# Refining a minibinder against zinc D-Ala-D-Ala carboxypeptidase

The target is a zinc D-Ala-D-Ala carboxypeptidase, a type of enzyme that trims bacterial cell wall peptides.

The target sequence, which may represent a single domain: MLLTPNFHLEEFTRTATGLPNVPNREERAELQALAVRVLQPLRDSIGKPVYITSGFRSAAVNRAVGGVAASQHRSGQAADIQVEGMSSMALARRIVALQLPFDQLIEEFGEWVHVSHAPQPRRQQLTAVRRAGRTRYLHGLR

The starting design, a 66-residue minibinder: QEELLKRDKKQFKKLAKEFRKYLKKNGLAFGPYRQKNFLEFLKEVYGVTDKKLAKKIFFRFLRNIQ

Predicted starting complex, target first:
Amino acid sequence: MLLTPNFHLEEFTRTATGLPNVPNREERAELQALAVRVLQPLRDSIGKPVYITSGFRSAAVNRAVGGVAASQHRSGQAADIQVEGMSSMALARRIVALQLPFDQLIEEFGEWVHVSHAPQPRRQQLTAVRRAGRTRYLHGLR
Amino acid sequence: QEELLKRDKKQFKKLAKEFRKYLKKNGLAFGPYRQKNFLEFLKEVYGVTDKKLAKKIFFRFLRNIQ
């Protein structure tokens, strides 16, 4: 099912867990809003595929990957993304420079970007790093 | 090693199953398909040590597992 010219619903629902991962109507509407308002304009600007490595997470999938109960992935509001030939920091900074309507934007471990959309966006920017074996969330893209 | 780049979509789906088995066997997270874990998988299972080639294979894998 196409959500936008370059984003199929299946790109958001595939998972490494092998567990069932089927969004309901409301969750699909959130995924479409994320795709329309954030991901498609981003893809248009970059001119290269934006790969979704984690999108919608059912309750079972979210537990299996160690996600928090209130994760925006649970509601279809978030995607973890990568672009070949761009660092994750460059990708995150592009999203900010384009003034895309993100709720949460996290550059994670130098490996991917977590981006979300919500009706009333917070525009929160974070950097996830590992320090002494623990995940730390730094304010801003740094 | 470059033969991994020539795989079709069905072969990449089989590779995804192998990668999931690798993650489980090594106690690695099932979360986002992490480039680091996939590159280690390619190194240990397929002997791919060239980082540039391994990254190309990773992104071709992502393209083909839709």
């Amino acid at each position: 099912m196409l959500l936008t010219p370059n984003f199929h619903l299946e790109e958001f629902t595939r998972t490494a867990t092998g567990l069932p991962n089927v969004p309901n109507r409301e969750e699909r509407a959130e995924l479409q809003a994320l795709a329309v308002r954030v991901l498609q304009p981003l893809r248009d600007s970059i001119g290269k595929p934006v790969y979704i490595t984690s999108g919608f997470r059912s309750a079972a999938v979210n537990r299996a990957v160690g996600g928090v109960a209130a994760s925006q992935h649970r509601s279809g509001q978030a995607a973890d993304i990568q672009v070949e030939g761009m660092s994750s920091m460059a990708l995150a900074r592009r999203i900010v420079a384009l003034q895309l309507p993100f709720d949460q934007l996290i550059e994670e471990f130098g490996e991917w970007v977590h981006v979300s959309h919500a009706p009333q966006p917070r525009r929160q920017q974070l950097t996830a790093v590992r320090r002494a074996g623990r995940t730390r969330y730094l304010h801003g893209l740094r | 090693q470059e033969e991994l780049l020539k795989r079709d979509k069905k072969q990449f789906k089989k590779l995804a199953k192998e990668f999931r088995k690798y993650l489980k066997k090594n106690g690695l997270a099932f979360g986002p398909y992490r480039q680091k874990n996939f590159l280690e998988f390619l190194k240990e299972v397929y002997g791919v040590t060239d980082k540039k080639l391994a990254k190309k294979i990773f992104f071709r894998f992502l393209r083909n597992i839709q």

The site on the target includes strand residues Y51, T53, S54, D80, Q82, E111 and W112, loop residues R14 to T17, R57, V83 and E84, and helical residues E11 and V65.

At the start, the binder's central loop places P32 against target T53 and S54, Y33 against target A16, and R34 against target W112, with a salt bridge to target E111. Its fourth helix presents F58, F59, L62 and R63 to the area around target Y51 and Q82. Each candidate is made from the running best and compared with it. Nothing here has been assayed: all structures and effects on binding are model predictions.

## Y33F+R63V

Predicted binding after Y33F+R63V: reduced, tentatively. In the starting design, binder Y33 rests on target A16 and binder R63 on target Y51. The changes remove a hydroxyl from the loop and put a β-branched residue, generally a poor helix former, into the fourth helix. The candidate has no reliable pose, so contacts cannot tell us which change is responsible. Neither is kept.

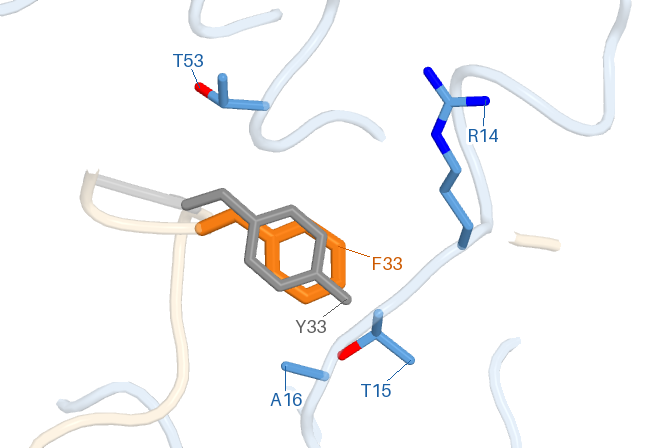
Y33F beside target R14, T15, A16 and T53, with the old side chain in gray, the new one in orange and target residues in blue. Throughout, dashed lines are the polar contacts of just the one model drawn; the text follows the consensus of the predictions, so the two can differ.

## P32G+F58W

For the P32G+F58W variant, we'd expect binding to be much stronger than the running best's. In the loop, glycine gives up proline's packing against target T53 and S54 and only grazes target A16. In the fourth helix, tryptophan hydrogen-bonds to target Q82, where phenylalanine simply packed. The indole offers a donor that a phenyl ring lacks, and glycine may let the loop settle differently; either could explain the gain. This becomes the running best.

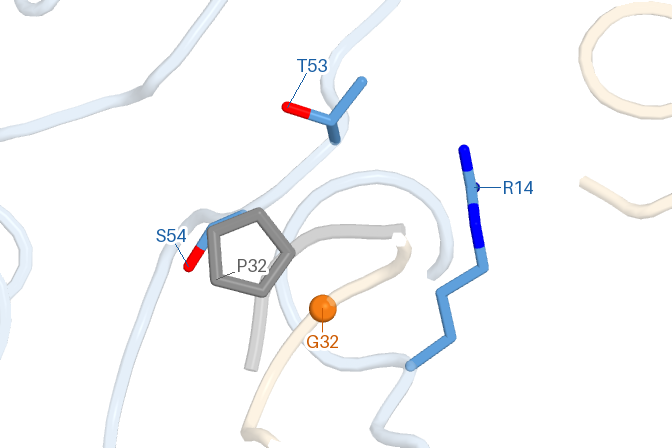
P32G near target R14, T53 and S54, with the old binder laid onto the new pose.

## Y33S+Q35A

My guess from the prediction is that Y33S+Q35A greatly weakens binding. Binder Y33 now lies against target R14 and A16, while binder Q35, in the third helix, hydrogen-bonds to target Q82. Serine offers far less packing surface, and alanine's side chain cannot form that bond. Both losses are plausible causes, though the candidate cannot be placed with confidence. It is dropped.

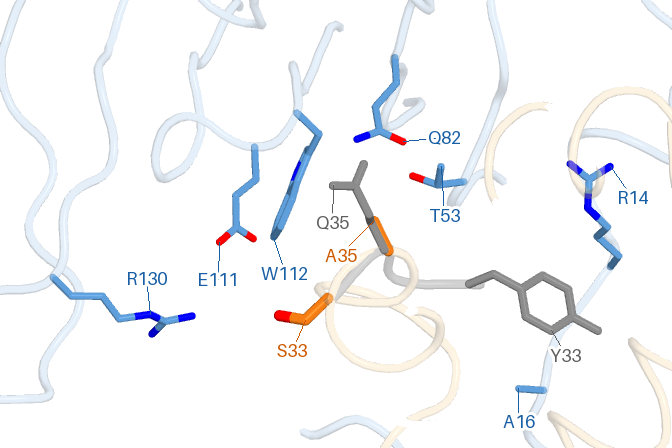
Y33S+Q35A laid onto the earlier design's pose, with target R14, A16, T53, Q82, E111, W112 and R130.

## G32Y+R34I+Q35S

In terms of predicted binding, G32Y+R34I+Q35S is a large step backward. In the running best, binder R34 forms a salt bridge with target D80 and leans on target W112, despite the nearby positive charge of target R57. Isoleucine cannot keep that bridge, serine may be too short to reach target Q82, and tyrosine may crowd the loop. With no dependable pose, these remain inferences.

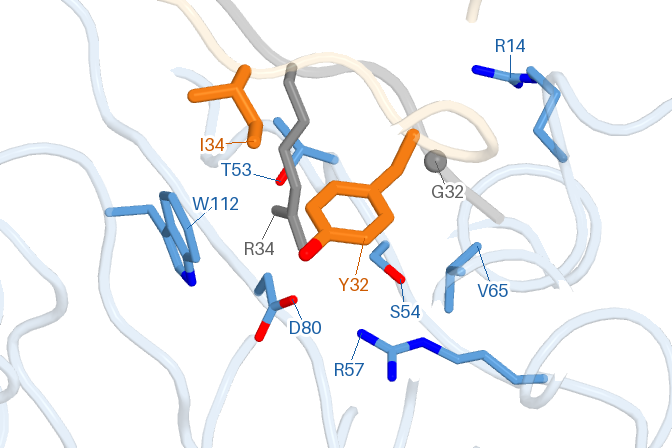
G32Y and R34I with target R14, T53, S54, R57, V65, D80 and W112.

## A29G+F59M

Modelled binding after A29G+F59M: sharply reduced. Binder loop residue A29 only brushes target T17, whereas binder F59 sits against target Y51, Q82, V83 and E84. A flexible methionine may fill that patch less well than a flat ring, and glycine may loosen the loop. No trustworthy pose emerges to distinguish these possibilities, and the running best stands.

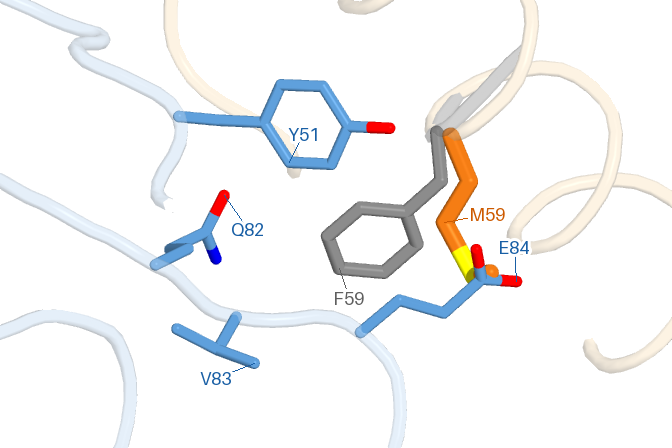
F59M laid onto the earlier design's pose, with target Y51, Q82, V83 and E84.

## R63A

For the R63A variant, we'd expect stronger binding than the running best's. This fourth-helix position contacts target Y51 both before and after, so the long, charged side chain is unnecessary for that packing. The contacts alone do not explain the gain, but alanine favors helices and has no flexible chain to immobilize on binding. As the only change, it earns the credit and is carried forward.

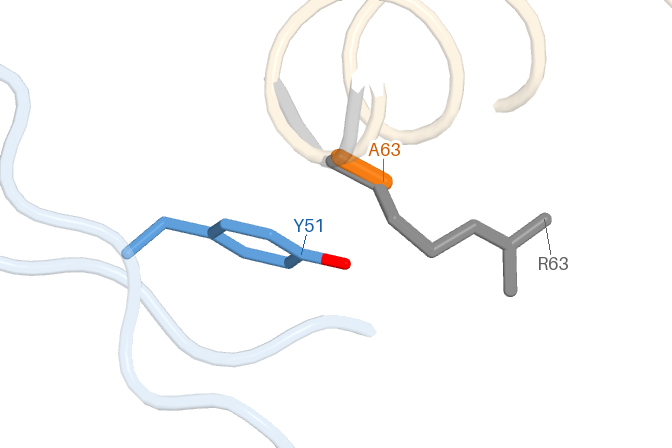
R63A beside target Y51.

## Y33R+R34I

Going by the model, Y33R+R34I weakens binding considerably. Binder Y33 had packed against target R14 and A16 and shared a backbone-to-backbone hydrogen bond with target T53. In a shifted pose, the new arginine instead meets target F109 and E111, forming a salt bridge with the latter but approaching the like charge of target R130. Binder I34 loses the arginine's hold on target D80 and W112 and just skims target A16.

Binder W58 also leaves target T53. New contacts from binder F30 to target T17 and binder Q66 to target R14 apparently cannot compensate, and the candidate is dropped.

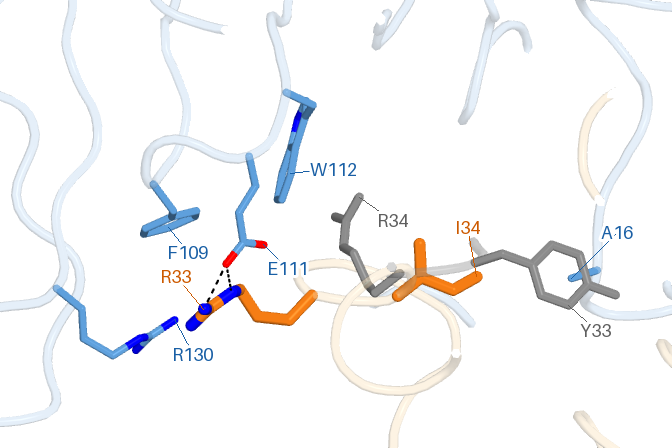
Y33R+R34I with target A16, F109, E111, W112 and R130, the old binder laid onto the new pose.

## R20F+R34K+I65V

In computed binding, R20F+R34K+I65V falls far behind the running best. Position 20, in the binder's second helix, keeps its contact with target A16. Lysine at 34 preserves the charge but loses the bridge to target D80 and scarcely reaches target W112. Near the binder's end, valine gives up I65's backbone hydrogen bond and most of its packing with target R14. Even conservative changes can cost contacts, though their shares of this loss are unknown.

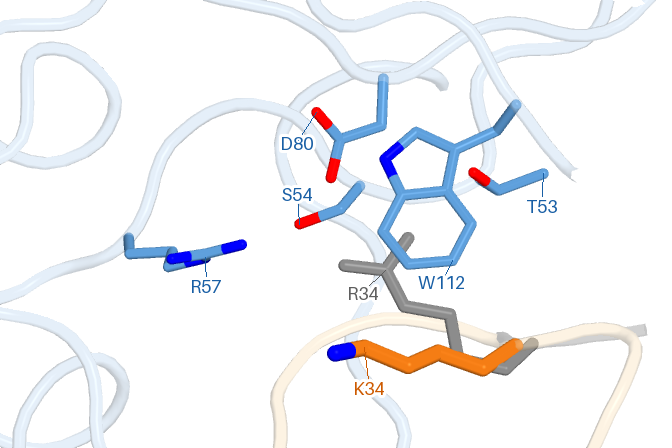
R34K with target T53, S54, R57, D80 and W112.

## R34K+L62V

Predicted binding after R34K+L62V: reduced, tentatively. Lysine packs against target W112 this time, but again misses target D80. In the fourth helix, L62V trades contact with target Y51 for packing on target T53 and a backbone hydrogen bond to target R14.

The pose shifts: binder R20 gains contacts with target A16 and T17, and binder F30 with target G66, while binder Y33 leaves target R14 and binder F59 leaves target V83. The repeated loss of the bridge suggests that arginine's reach and broad guanidinium group matter beyond its charge. Neither change is kept.

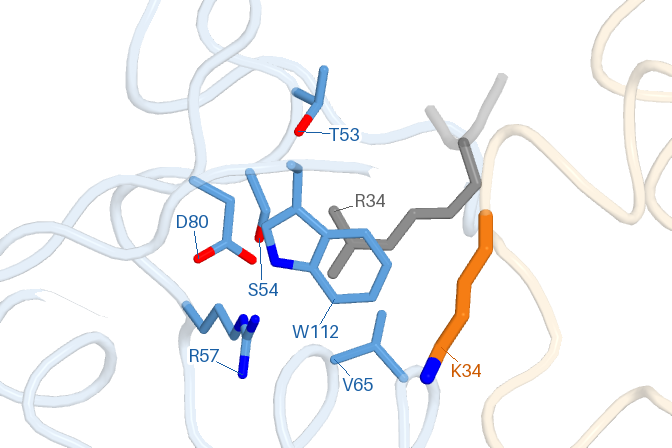
R34K with target T53, S54, R57, V65, D80 and W112.

## G32Q+R34L

We'd expect G32Q+R34L to bind much more weakly than the running best. Glutamine packs against target S54, where glycine made only glancing contact with target A16, T53 and S54, and binder Q66 picks up target R14. Leucine, however, cannot pair with target D80 and hardly meets target W112. Extra packing seems a poor exchange for the arginine's interactions, although glutamine could also be straining the loop.

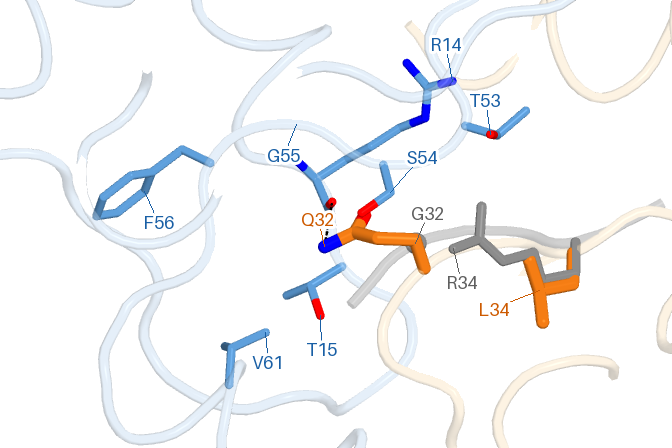
G32Q+R34L with target R14, T15, T53, S54, G55, F56 and V61.

## A29V+F59M+I65M

My reading of the prediction is that A29V+F59M+I65M severely weakens binding. Valine adds bulk where binder A29 lightly touches target T17, A64 and V65. Methionines replace both the ring facing target Y51 and the isoleucine resting on target R14. The new contacts are unknown because the pose is uncertain. F59M again accompanies a large loss, which casts suspicion on it without isolating it.

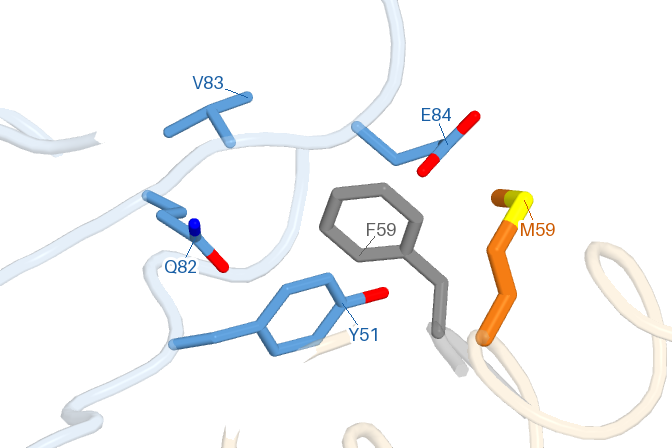
F59M with target Y51, Q82, V83 and E84.

## Y33D+A63M

In terms of modelled binding, Y33D+A63M is a major step backward. Aspartate puts a small, charged group where binder Y33 covered target R14 and A16, and burying that charge may be costly. Methionine restores a long side chain beside target Y51, where shortening one had helped. The model finds no convincing placement, so neither explanation can be checked.

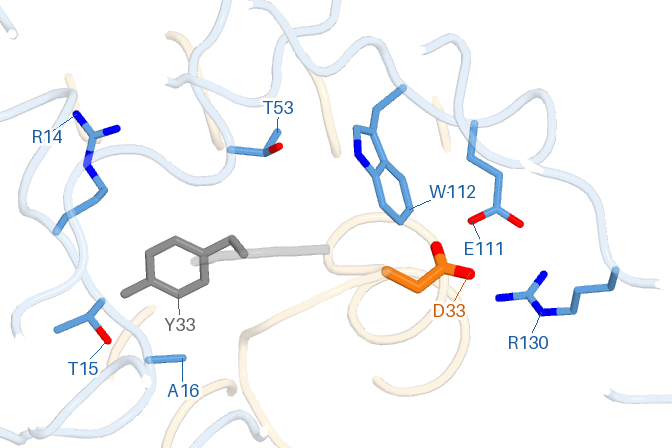
Y33D laid onto the earlier design's pose, with target R14, T15, A16, T53, E111, W112 and R130.

## G32E+F59V

Computed binding after G32E+F59V: greatly reduced. Glutamate brings bulk and charge to a loop position that passes close to target T53 and S54. Valine is probably too small to cover the patch around target Y51 and E84 as binder F59 does, and it suits a helix less well. This candidate also lacks a reliable pose and is set aside.

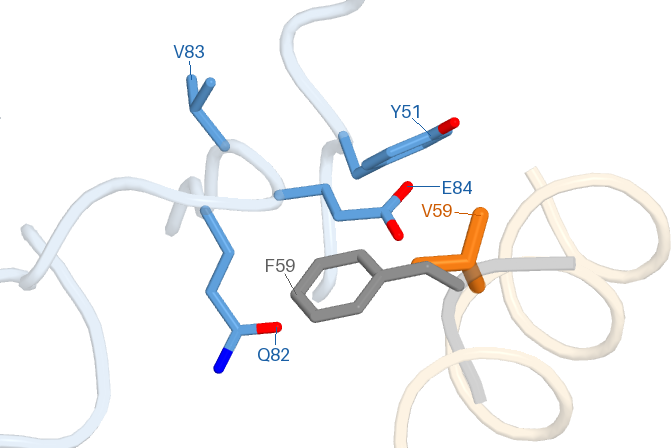
F59V with target Y51, Q82, V83 and E84.

## R20E+A63S

For R20E+A63S, we'd expect binding to be weaker than the running best's. Binder position 20 still rests on target A16, and position 63 on target Y51, so the contacts do not explain the decline. The charge reversal may be unfavorable, or serine may suit the helix and its aromatic partner less well than alanine. Both changes are discarded.

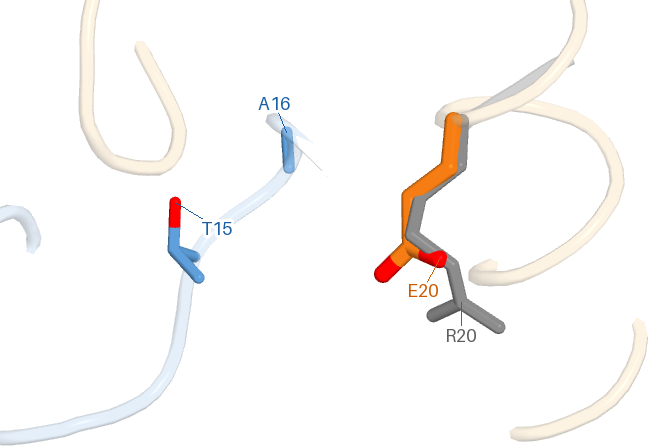
R20E beside target T15 and A16.

## R20L+F30M

My guess from the model is that R20L+F30M leaves binding about unchanged. Leucine maintains the contact with target A16, suggesting that binder position 20 can work without a positive charge. In the loop, methionine replaces phenylalanine's packing on target V65 with light touches to target T17 and V65. With no clear benefit, the running best stays.

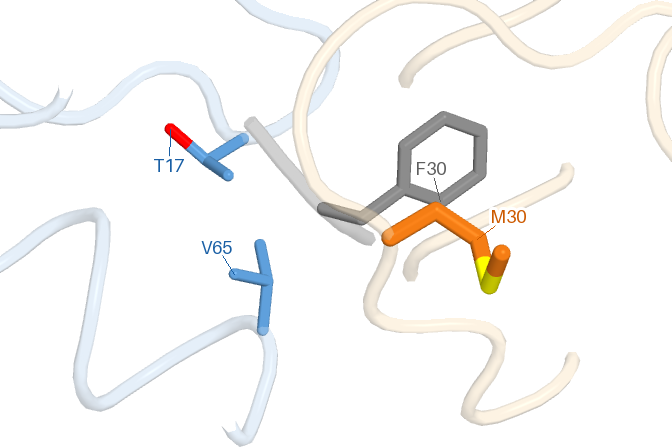
F30M beside target T17 and V65.

## F30L+G31D

In terms of predicted binding, F30L+G31D is an improvement over the running best. Binder G31 had only skimmed the surface, but D31 makes backbone hydrogen bonds to target S54 and R57 and packs against target V65. Binder L30 gives up phenylalanine's firmer contact with that valine and lightly touches it along with target A16 and T17.

Elsewhere, binder R20 gains target G18 and binder W58 packs against target Q82, while binder Y33 loses target R14. Because the new bonds use the backbone, the benefit may come from a better-seated loop more than from the added charge. Both changes are carried forward.

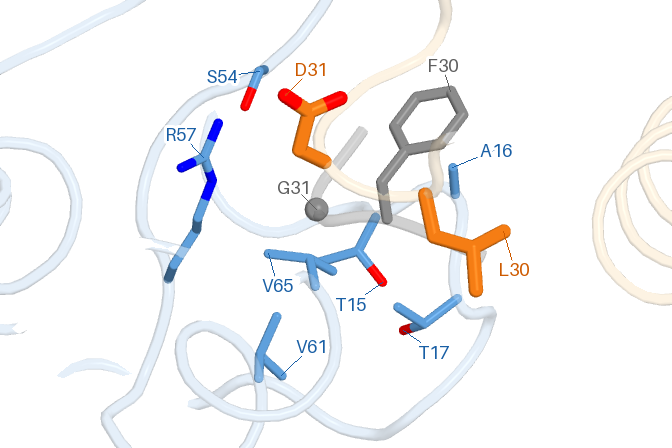
F30L+G31D with target T15, A16, T17, S54, R57, V61 and V65.

## R20Y+Y33L+N37P

Predicted binding after R20Y+Y33L+N37P: improved, tentatively. Binder L33 retains the backbone-to-backbone bond with target T53 and now packs on that residue, where tyrosine had lain against target T15 and A16. Binder Y20 keeps target A16 but loses arginine's contacts with target T17 and G18. Meanwhile, binder K24 gains a hydrogen bond to the backbone of target A16, and binder L30 settles against target T17.

Position 37, in the binder's third helix, has no steady target contact before or after, so any effect of proline is probably on local shape. All three changes enter the running best, with none separately credited.

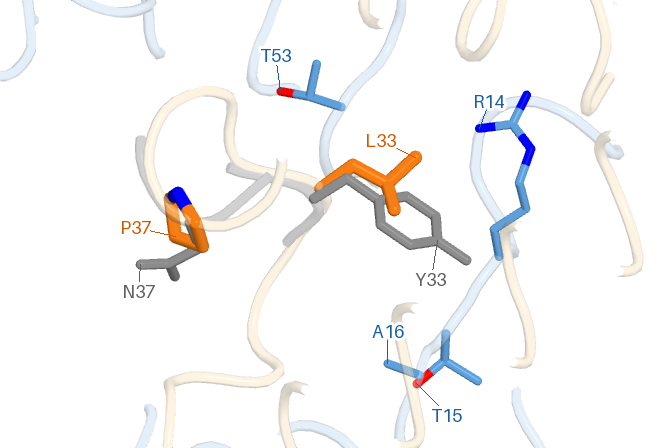
Y33L and N37P with target R14, T15, A16 and T53.

## K24R+K36R

For the K24R+K36R variant, we'd expect binding on par with the running best's. In the second helix, arginine at 24 preserves lysine's hydrogen bond to the backbone of target A16. In the third, arginine at 36 turns a faint contact with target E111 into a salt bridge. The cost of stripping water from the charges may cancel their attraction. The changes are not adopted.

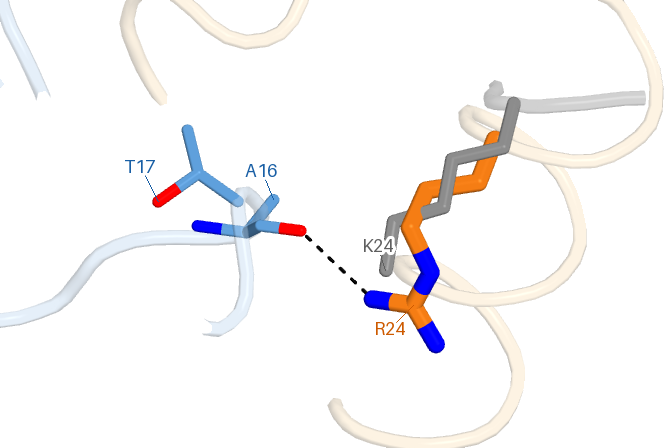
K24R beside target A16 and T17.

## Y22F+K25E+K36R

Judging by the prediction, Y22F+K25E+K36R leaves binding essentially unchanged. Binder positions 22 and 25, in the second helix, make no lasting target contact with either their old or new side chains. Binder R36 again bridges to target E111, which lysine scarcely reaches, and again no clear gain follows. The running best is retained.

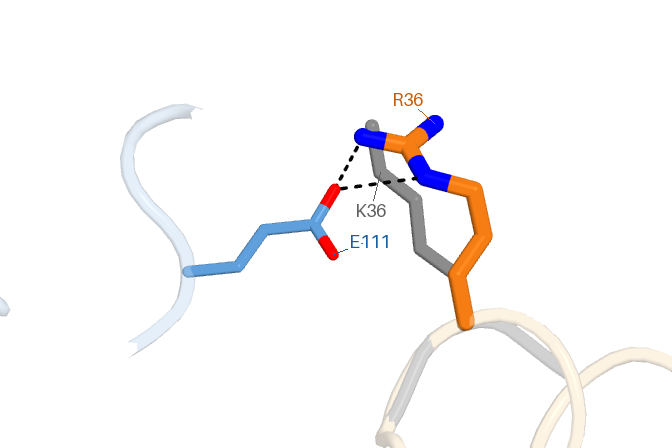
K36R beside target E111.

## The resulting design and what the target favors

The overall best carries R20Y+F30L+G31D+P32G+Y33L+N37P+F58W+R63A. It is predicted to bind far better than the starting design, and its modelled interface is confident.

Its sequence: QEELLKRDKKQFKKLAKEFYKYLKKNGLALDGLRQKPFLEFLKEVYGVTDKKLAKKIWFRFLANIQ

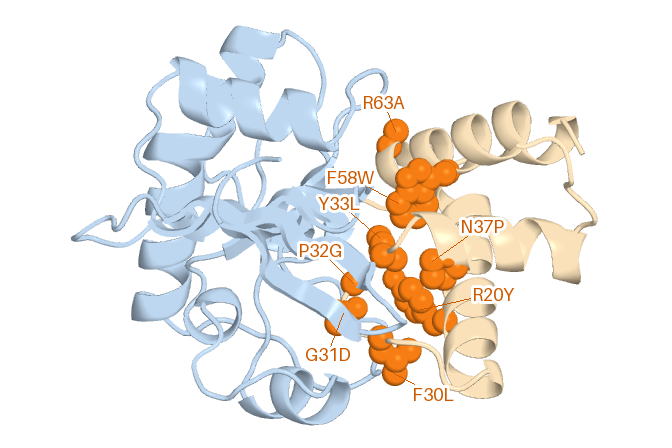
The final complex, with the target in pale blue, the binder in pale orange and side chains that differ from the start as orange spheres.

The predictions favor a central binder loop that lies close enough to bond through its backbone, with D31 engaging target S54 and R57 and L33 engaging target T53. Leucine at 30 and glycine at 32 accompany this fit. Larger residues at 32, and serine or charged residues at 33, appear only in much poorer candidates, though always alongside other changes. Binder position 34 appears to need arginine, which bridges to target D80, packs on target W112 and hydrogen-bonds to target T53. Every candidate replacing it fares worse, even with lysine.

In the binder's fourth helix, the predictions favor tryptophan at 58, which joins binder Q35 in hydrogen-bonding to target Q82, and a nonpolar face of F59, L62 and A63 against target Y51. Keep the ring at 59, avoiding methionine and valine, and keep alanine at 63, the only change shown to help on its own.

Around these, binder Y20 and K24 hold target A16, binder I65 holds target R14, and binder Q66 rests on target E11. An extra salt bridge from position 36 to target E111 brings no evident benefit. Above all, the predictions favor a closely seated loop, its arginine paired with target D80, and preserved packing around target Y51 and Q82.